Engineer: The target is the flagellar biosynthesis repressor FlbT, from Alphaproteobacteria: MPLKLSLPRGEKLVVNGAVIKNDGPDVNLVFENQAHIMRQKDIMTLEEATSPGRRIYLAMQCAYMFTDRHAEHLSDFGSLLSEFREAAPSADPITKKIMQLAQDGDLYGALKECRKLIDYEQEILQHVQ

The starting design is a 63-residue minibinder: MKSYFEIVKIYKKEGKKIKKIYKKFKKEGKLTKEDLEILERIEKETGMPINQLFALEAIADDD

Modelled complex:
């Protein structure tokens, strides 16, 4: 089924690594075949990647949205995730699901689950304070 | 390619420089030789392609 999405004026979208800004009126887009798409609100920047969980998200994000150096981004994602599991075994339900989604090739699903990992990480840090 | 821990660490030192170069490129449509040399050094240090660094800056930029 083709992907349909609205893109308001001024909003940005990444399509297969290209950053697109809507510089005109609100539009509706139909993607007639597969593409790696991310809305601006879901994209982690380098400045934001201030925690281990956020760096896991950033690595998966870059593996998903960029074709160049894909294997390198994915390899670092795996290493960072392994380190997180060793440091915080209590996160295993989340990290195991992330690993399974990535192994299944569902990189966008893995990204969504990485957001849950970031939320869990923040909850842990709040309790330690 | 360096780990994202190291890439983020390099970005903490170099990020203002990258932002300034990106904004200048966005305004002028070209990179000076000096700016390109800076970006190439950062690409070598991080292993992250310049185009990918610029994609991340483009997302961060509020225009």
């Amino acid at each position: 089924m083709p992907l349909k999405l609205s893109l308001p004026r001024g909003e940005k979208l990444v399509v297969n690594g290209a950053v697109i800004k809507n510089d005109g009126p609100d539009v509706n887009l139909v993607f007639e075949n597969q593409a790696h798409i991310m809305r601006q609100k879901d994209i982690m920047t380098l400045e934001e990647a201030t925690s281990p969980g956020r760096r896991i998200y950033l690595a998966m994000q870059c593996a998903y949205m960029f074709t160049d150096r894909h294997a390198e981004h994915l390899s670092d994602f795996g290493s960072l995730l392994s380190e997180f599991r060793e440091a915080a075994p209590s996160a295993d339900p989340i990290t195991k699901k992330i690993m399974q989604l990535a192994q299944d090739g569902d990189l966008y699903g893995a990204l969504k689950e990485c957001r849950k990992l970031i939320d869990y990480e923040q909850e842990i840090l709040q309790h330690v304070q | 390619m360096k780990s994202y821990f190291e890439i983020v660490k390099i970005y903490k030192k170099e990020g203002k420089k990258i932002k300034k170069i990106y904004k200048k490129f966005k305004k002028e449509g070209k990179l000076t030789k000096e700016d390109l040399e800076i970006l190439e050094r950062i690409e070598k240090e991080t292993g992250m392609p310049i185009n990918q660094l610029f994609a991340l800056e483009a997302i961060a930029d509020d225009d």

Where do they meet?

Analyst: The binder's first helix lies against target helices bearing Leu46, Arg55, Leu58 and His73. Its third helix and tail run past the target's Phe66 to strands bearing Lys12, Val14 and Val19. Every structure and binding effect here is a computational prediction, not a measurement. Each design modifies the template, meaning the best design so far.

Engineer: Does changing the binder's phenylalanine 25 to lysine push affinity up or down?

Analyst: Up, by prediction, so this becomes the template. Neither side chain keeps steady contact with the target, so the contacts don't explain the gain.

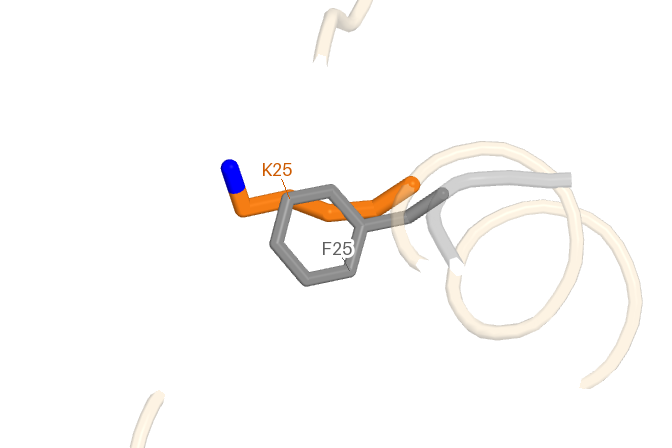
Phenylalanine 25 to lysine, with the old side chain gray and the new orange; target residues, blue in these close-ups, are too distant to appear. Throughout, dashed lines are the polar contacts of just the one model drawn; the description keeps to bonds found in a majority of the models.

Engineer: Would methionine 1 to glycine with leucine 56 to histidine compromise the hold?

Analyst: Yes, the predicted hold is far weaker, so the template stays. Gly1 loses methionine's contact with the target's Glu72 and His73. His56 leaves the target's Leu46, hydrogen-bonding to its Gln61 and touching its Phe66, and the binder sits differently. Either substitution could be responsible.

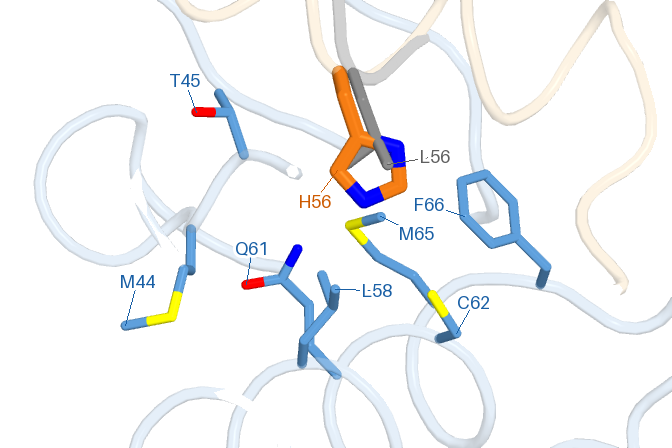
Leucine 56 to histidine, near the target's Gln61 and Phe66.

Engineer: Rate phenylalanine 5 to aspartate as positive, negative or null for affinity.

Analyst: Positive in the predictions, and it is carried forward. Phe5 rested against the target's Arg55, whereas Asp5 forms a salt bridge with it. That pairing presumably outweighs the like charge of the target's nearby Glu83.

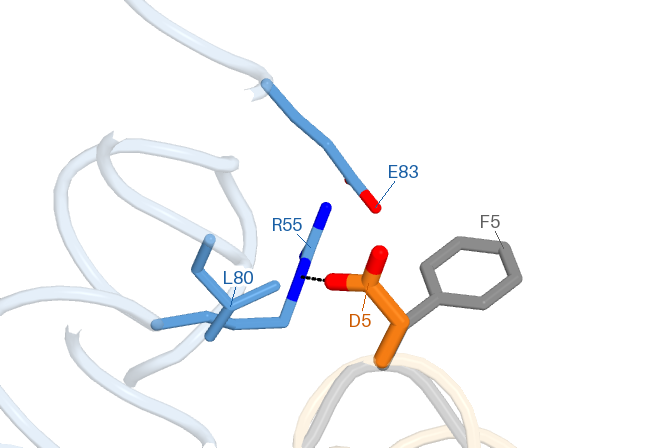
Phenylalanine 5 to aspartate, with the target's Arg55, Leu80 and Glu83.

Engineer: Is binding gained or reduced with aspartate 5 to lysine and alanine 60 to glycine?

Analyst: Gained, as computed, and both enter the template. Lys5 trades the bridge to the target's Arg55 for one to its Glu83 and lies against its Leu80. Gly60 keeps little of alanine's contact with the target's Thr45. The binder's Ser3 gains a hydrogen bond to the target's Asp76, while its Asp63 loses a backbone bond to the target's Lys21. Turning repulsion from Glu83 into attraction may help, but the substitutions aren't separated.

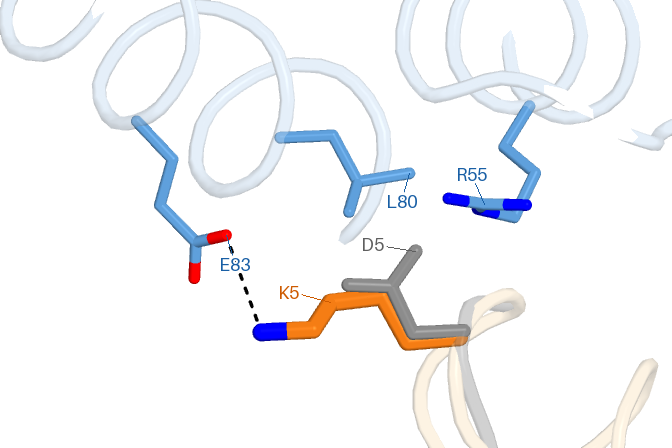
Aspartate 5 to lysine, with the target's Arg55, Leu80 and Glu83.

Engineer: Which way does leucine 56 to isoleucine move affinity?

Analyst: Sharply down, in the model, so leucine stays. Ile56 touches the target's Thr45 instead of its Leu46. The two side chains are equally large and similarly hydrophobic but branch differently, which suggests shape matters here.

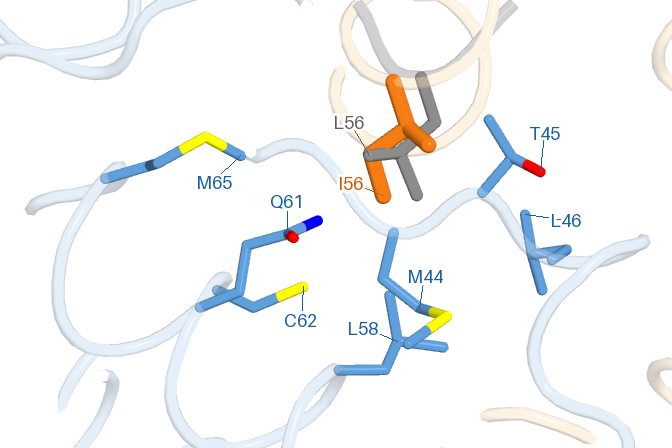
Leucine 56 to isoleucine, near the target's Thr45 and Leu46.

Engineer: Would valine 8 to leucine, proline 49 to lysine and alanine 58 to serine loosen the hold?

Analyst: Yes, severely by prediction, and none is kept. The binder has no reliable placement. In the template, Val8 meets the target's Arg55, Pro49 its Arg69, and Ala58 its Val19, with a backbone hydrogen bond to its Lys12. Lysine beside arginine could be repulsive, but no substitution can be singled out.

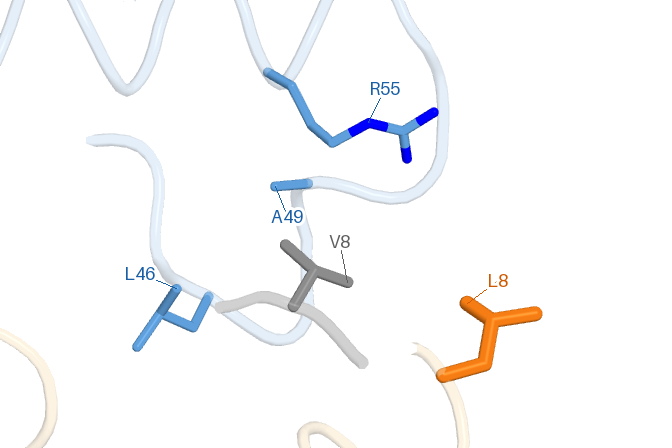
Valine 8 to leucine, overlaid on the template's pose, with the target's Leu46, Ala49 and Arg55.

Engineer: How would you rate tyrosine 4 to phenylalanine, methionine 48 to leucine and asparagine 51 to aspartate together?

Analyst: Positive for predicted affinity, and all three join the template. Phe4 gives up tyrosine's hydrogen bond to the target's His73 but stays among its Leu46, Leu58, Ala59 and His73, and adds its Cys62. Leu48, like methionine, only grazes the target, and position 51 still has no steady contact. The binder's Leu56 gains the target's Leu58, while its Lys5 leaves the target's Leu80. A plain ring may suit this largely hydrophobic pocket, though the credit belongs to the set.

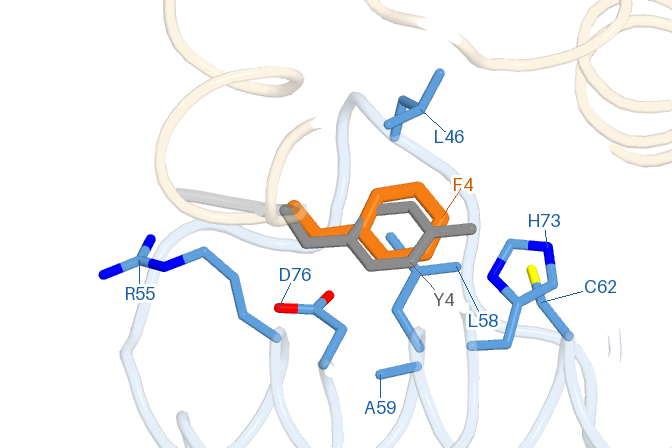
Tyrosine 4 to phenylalanine, among the target's Leu46, Leu58, Ala59, Cys62 and His73.

Engineer: Does leucine 56 to phenylalanine gain or lose binding?

Analyst: It loses a great deal of predicted binding and is dropped. Phe56 keeps the target's Leu46 and Leu58 and adds its Thr45 and Cys62. Touching more need not mean fitting better: as with isoleucine, the shape may be unsuitable.

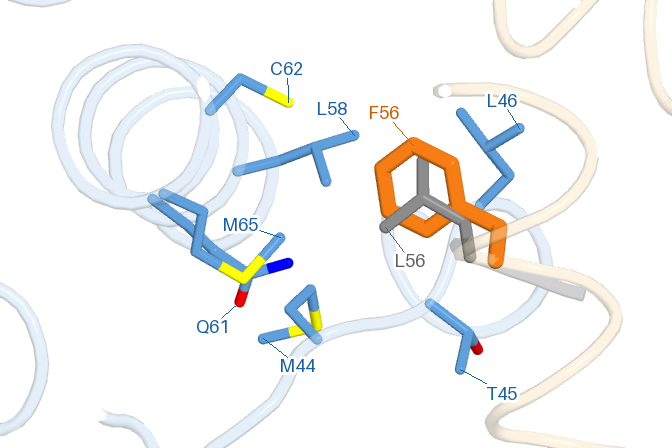
Leucine 56 to phenylalanine, among the target's Thr45, Leu46, Leu58 and Cys62.

Engineer: I'd welcome your opinion on whether glutamine 52 to threonine pushes affinity up or down.

Analyst: Far down, as modelled, so glutamine remains. Gln52 lies against the target's Phe66 and hydrogen-bonds to its His73 and its Asp68 backbone. Thr52 keeps only Phe66, probably being too short to reach the polar partners. The binder's Leu56 also loses the target's Leu58.

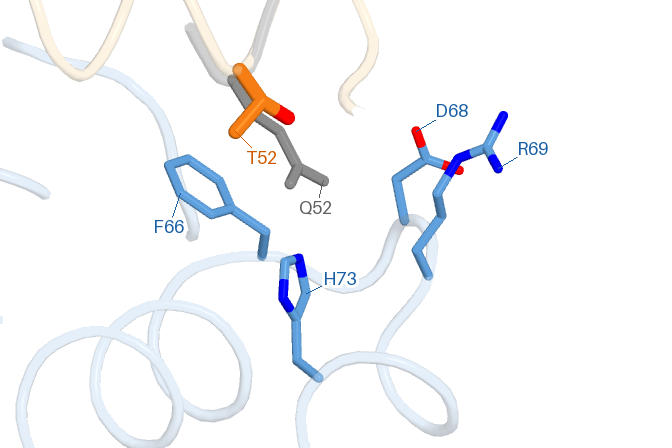
Glutamine 52 to threonine, with the target's Phe66, Asp68 and His73.

Engineer: Would serine 3 to arginine with alanine 58 to aspartate compromise the hold?

Analyst: Yes, badly in the predictions, and the template stands. No dependable arrangement emerges. Ser3 had bonded to the target's Asp76, and Ala58 sat against its Val19. A charge beside valine may be costly, but arginine's bulk could also matter.

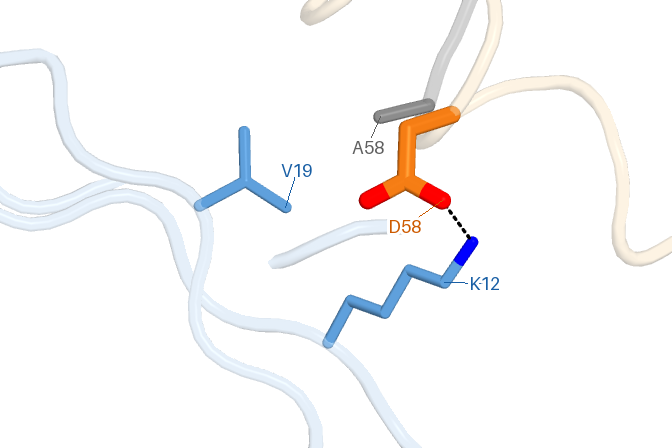
Alanine 58 to aspartate, with the target's Lys12 and Val19.

Engineer: Is isoleucine 59 to glutamate positive, negative or null?

Analyst: Strongly negative for predicted affinity, so isoleucine stays. Ile59 nestles among the target's Val14, Val19 and Ile43, its backbone bonding to the target's Gln40. With glutamate, the binder's position becomes uncertain, plausibly because a carboxylate sheds water poorly in a hydrophobic patch.

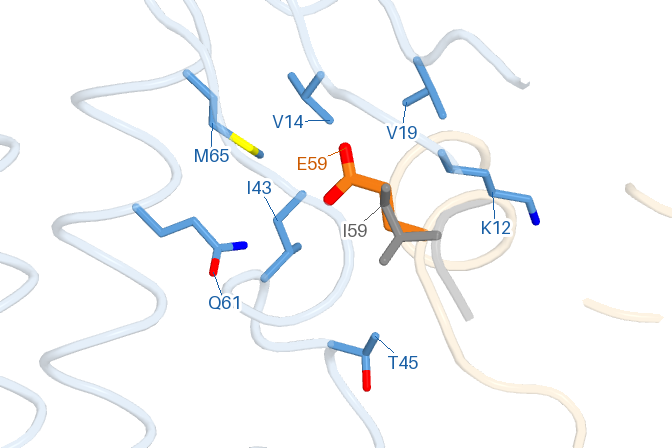
Isoleucine 59 to glutamate, overlaid on the template's pose, with the target's Val14, Val19 and Ile43.

Engineer: Is binding gained or reduced with lysine 5 to leucine and leucine 56 to glutamate?

Analyst: Greatly reduced, by computation, and neither is kept. The model cannot place the binder with confidence. Leucine cannot replace Lys5's bridge to the target's Glu83, and Glu56 would put a charge beside the target's Leu46 and Leu58. Either could account for it.

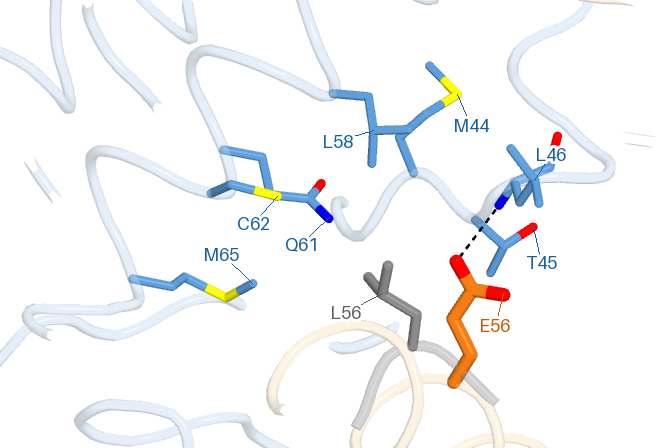
Leucine 56 to glutamate, near the target's Leu46 and Leu58.

Engineer: Do phenylalanine 4 to histidine, valine 8 to alanine and glutamine 52 to arginine raise or lower affinity?

Analyst: They lower predicted affinity steeply, so the template is unchanged. His4 hydrogen-bonds to the target's His73 and Asp76 but loses its Leu46 and Cys62. Ala8 only brushes the target's Arg55, which the binder's Lys5 now touches. Arg52 swaps glutamine's hydrogen bonds for a salt bridge to the target's Asp68, and the binder's Leu56 loses the target's Leu58. The new polar links apparently don't repay the combined losses.

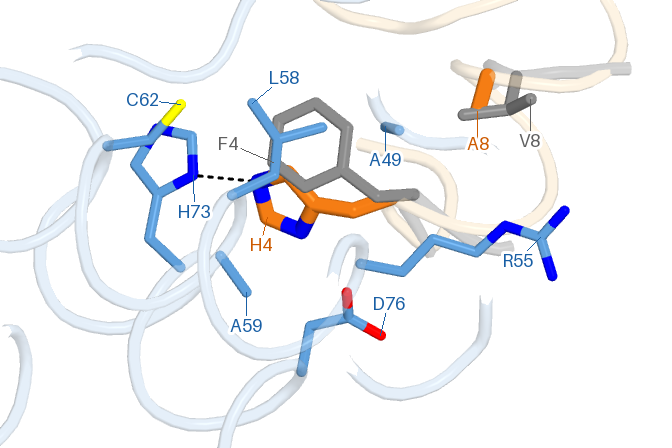
Phenylalanine 4 to histidine and valine 8 to alanine, with the target's Arg55, Leu58, His73 and Asp76.

Engineer: Would lysine 5 to leucine alone compromise the hold?

Analyst: Yes, the expected hold is much weaker, and lysine remains. The bridge to the target's Glu83 disappears, and Leu5 merely skims its Arg55. The binder's Met1 and Phe4 lose the target's His73, and Phe4 also leaves the target's Leu46 while meeting its Asp76. A charge pair here may help seat the helix. Since this substitution is damaging alone, the earlier pairing says little about Glu56.

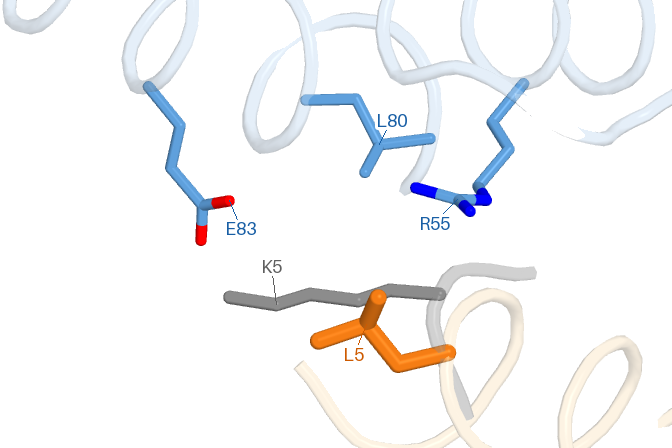
Lysine 5 to leucine, with the target's Arg55, Leu80 and Glu83.

Engineer: Rate methionine 1 to glutamine, serine 3 to tryptophan and isoleucine 59 to tyrosine for affinity.

Analyst: Heavily negative, as predicted, and all are discarded. Gln1 leaves the target's Glu72 and His73, and Trp3 exchanges serine's bond to the target's Asp76 for contact with its Glu83. Tyr59 keeps isoleucine's partners and adds the target's Gly17, Met65 and Phe66. But the binder shifts, and its Phe4 leaves the target's Leu46, Leu58 and Ala59. That displacement may explain the loss, whichever substitution causes it.

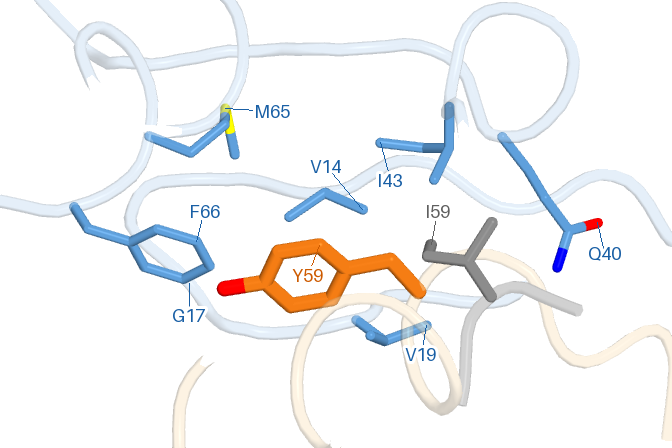
Isoleucine 59 to tyrosine, among the target's Val14, Val19, Ile43, Met65 and Phe66.

Engineer: Is binding gained or reduced with aspartate 63 to glutamate?

Analyst: Neither; predicted binding is about the same, so the template stays. Asp63 forms a salt bridge with the target's Lys21, which Glu63 hardly reaches. This terminal bridge seems to contribute little.

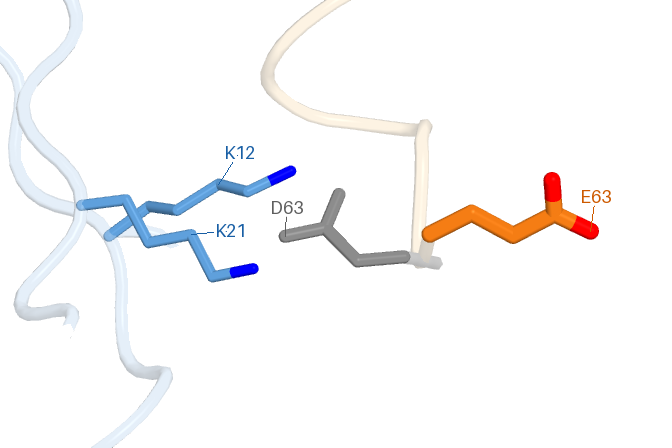
Aspartate 63 to glutamate, with the target's Lys12 and Lys21.

Engineer: Which design is best overall?

Analyst: The one carrying Phe4, Lys5, Lys25, Leu48, Asp51 and Gly60, predicted to bind far better than the start, with a confidently modelled interface: MKSFKEIVKIYKKEGKKIKKIYKKKKKEGKLTKEDLEILERIEKETGLPIDQLFALEAIGDDD

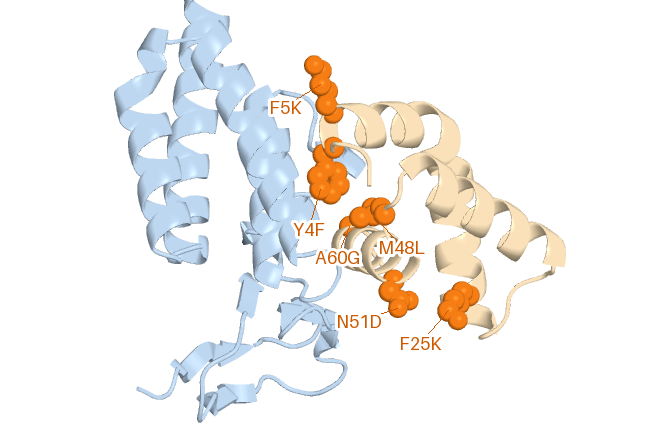
The final complex, with the target pale blue, the binder pale orange and side chains that differ from the start as orange spheres.

Engineer: What does this target want from a binder?

Analyst: The predictions favor well-fitted hydrophobic side chains: Leu56 against the target's Leu46 and Leu58, Ile59 among its Val14, Val19 and Ile43, and Phe4 beside its Leu58, Ala59 and Cys62, though Phe4's benefit is never isolated. They also favor Gln52, which reaches the target's His73 and Asp68 backbone, and a charged residue at binder position 5, with lysine facing the target's Glu83 in the best design.

They argue against isoleucine or phenylalanine at 56, glutamate at 59, threonine at 52 and leucine at 5. The binder's Met1, Ser3, Val8, Pro49 and Ala58 change only in unfavorable combinations, so keeping them is a precaution, while position 63 accepts either acidic side chain.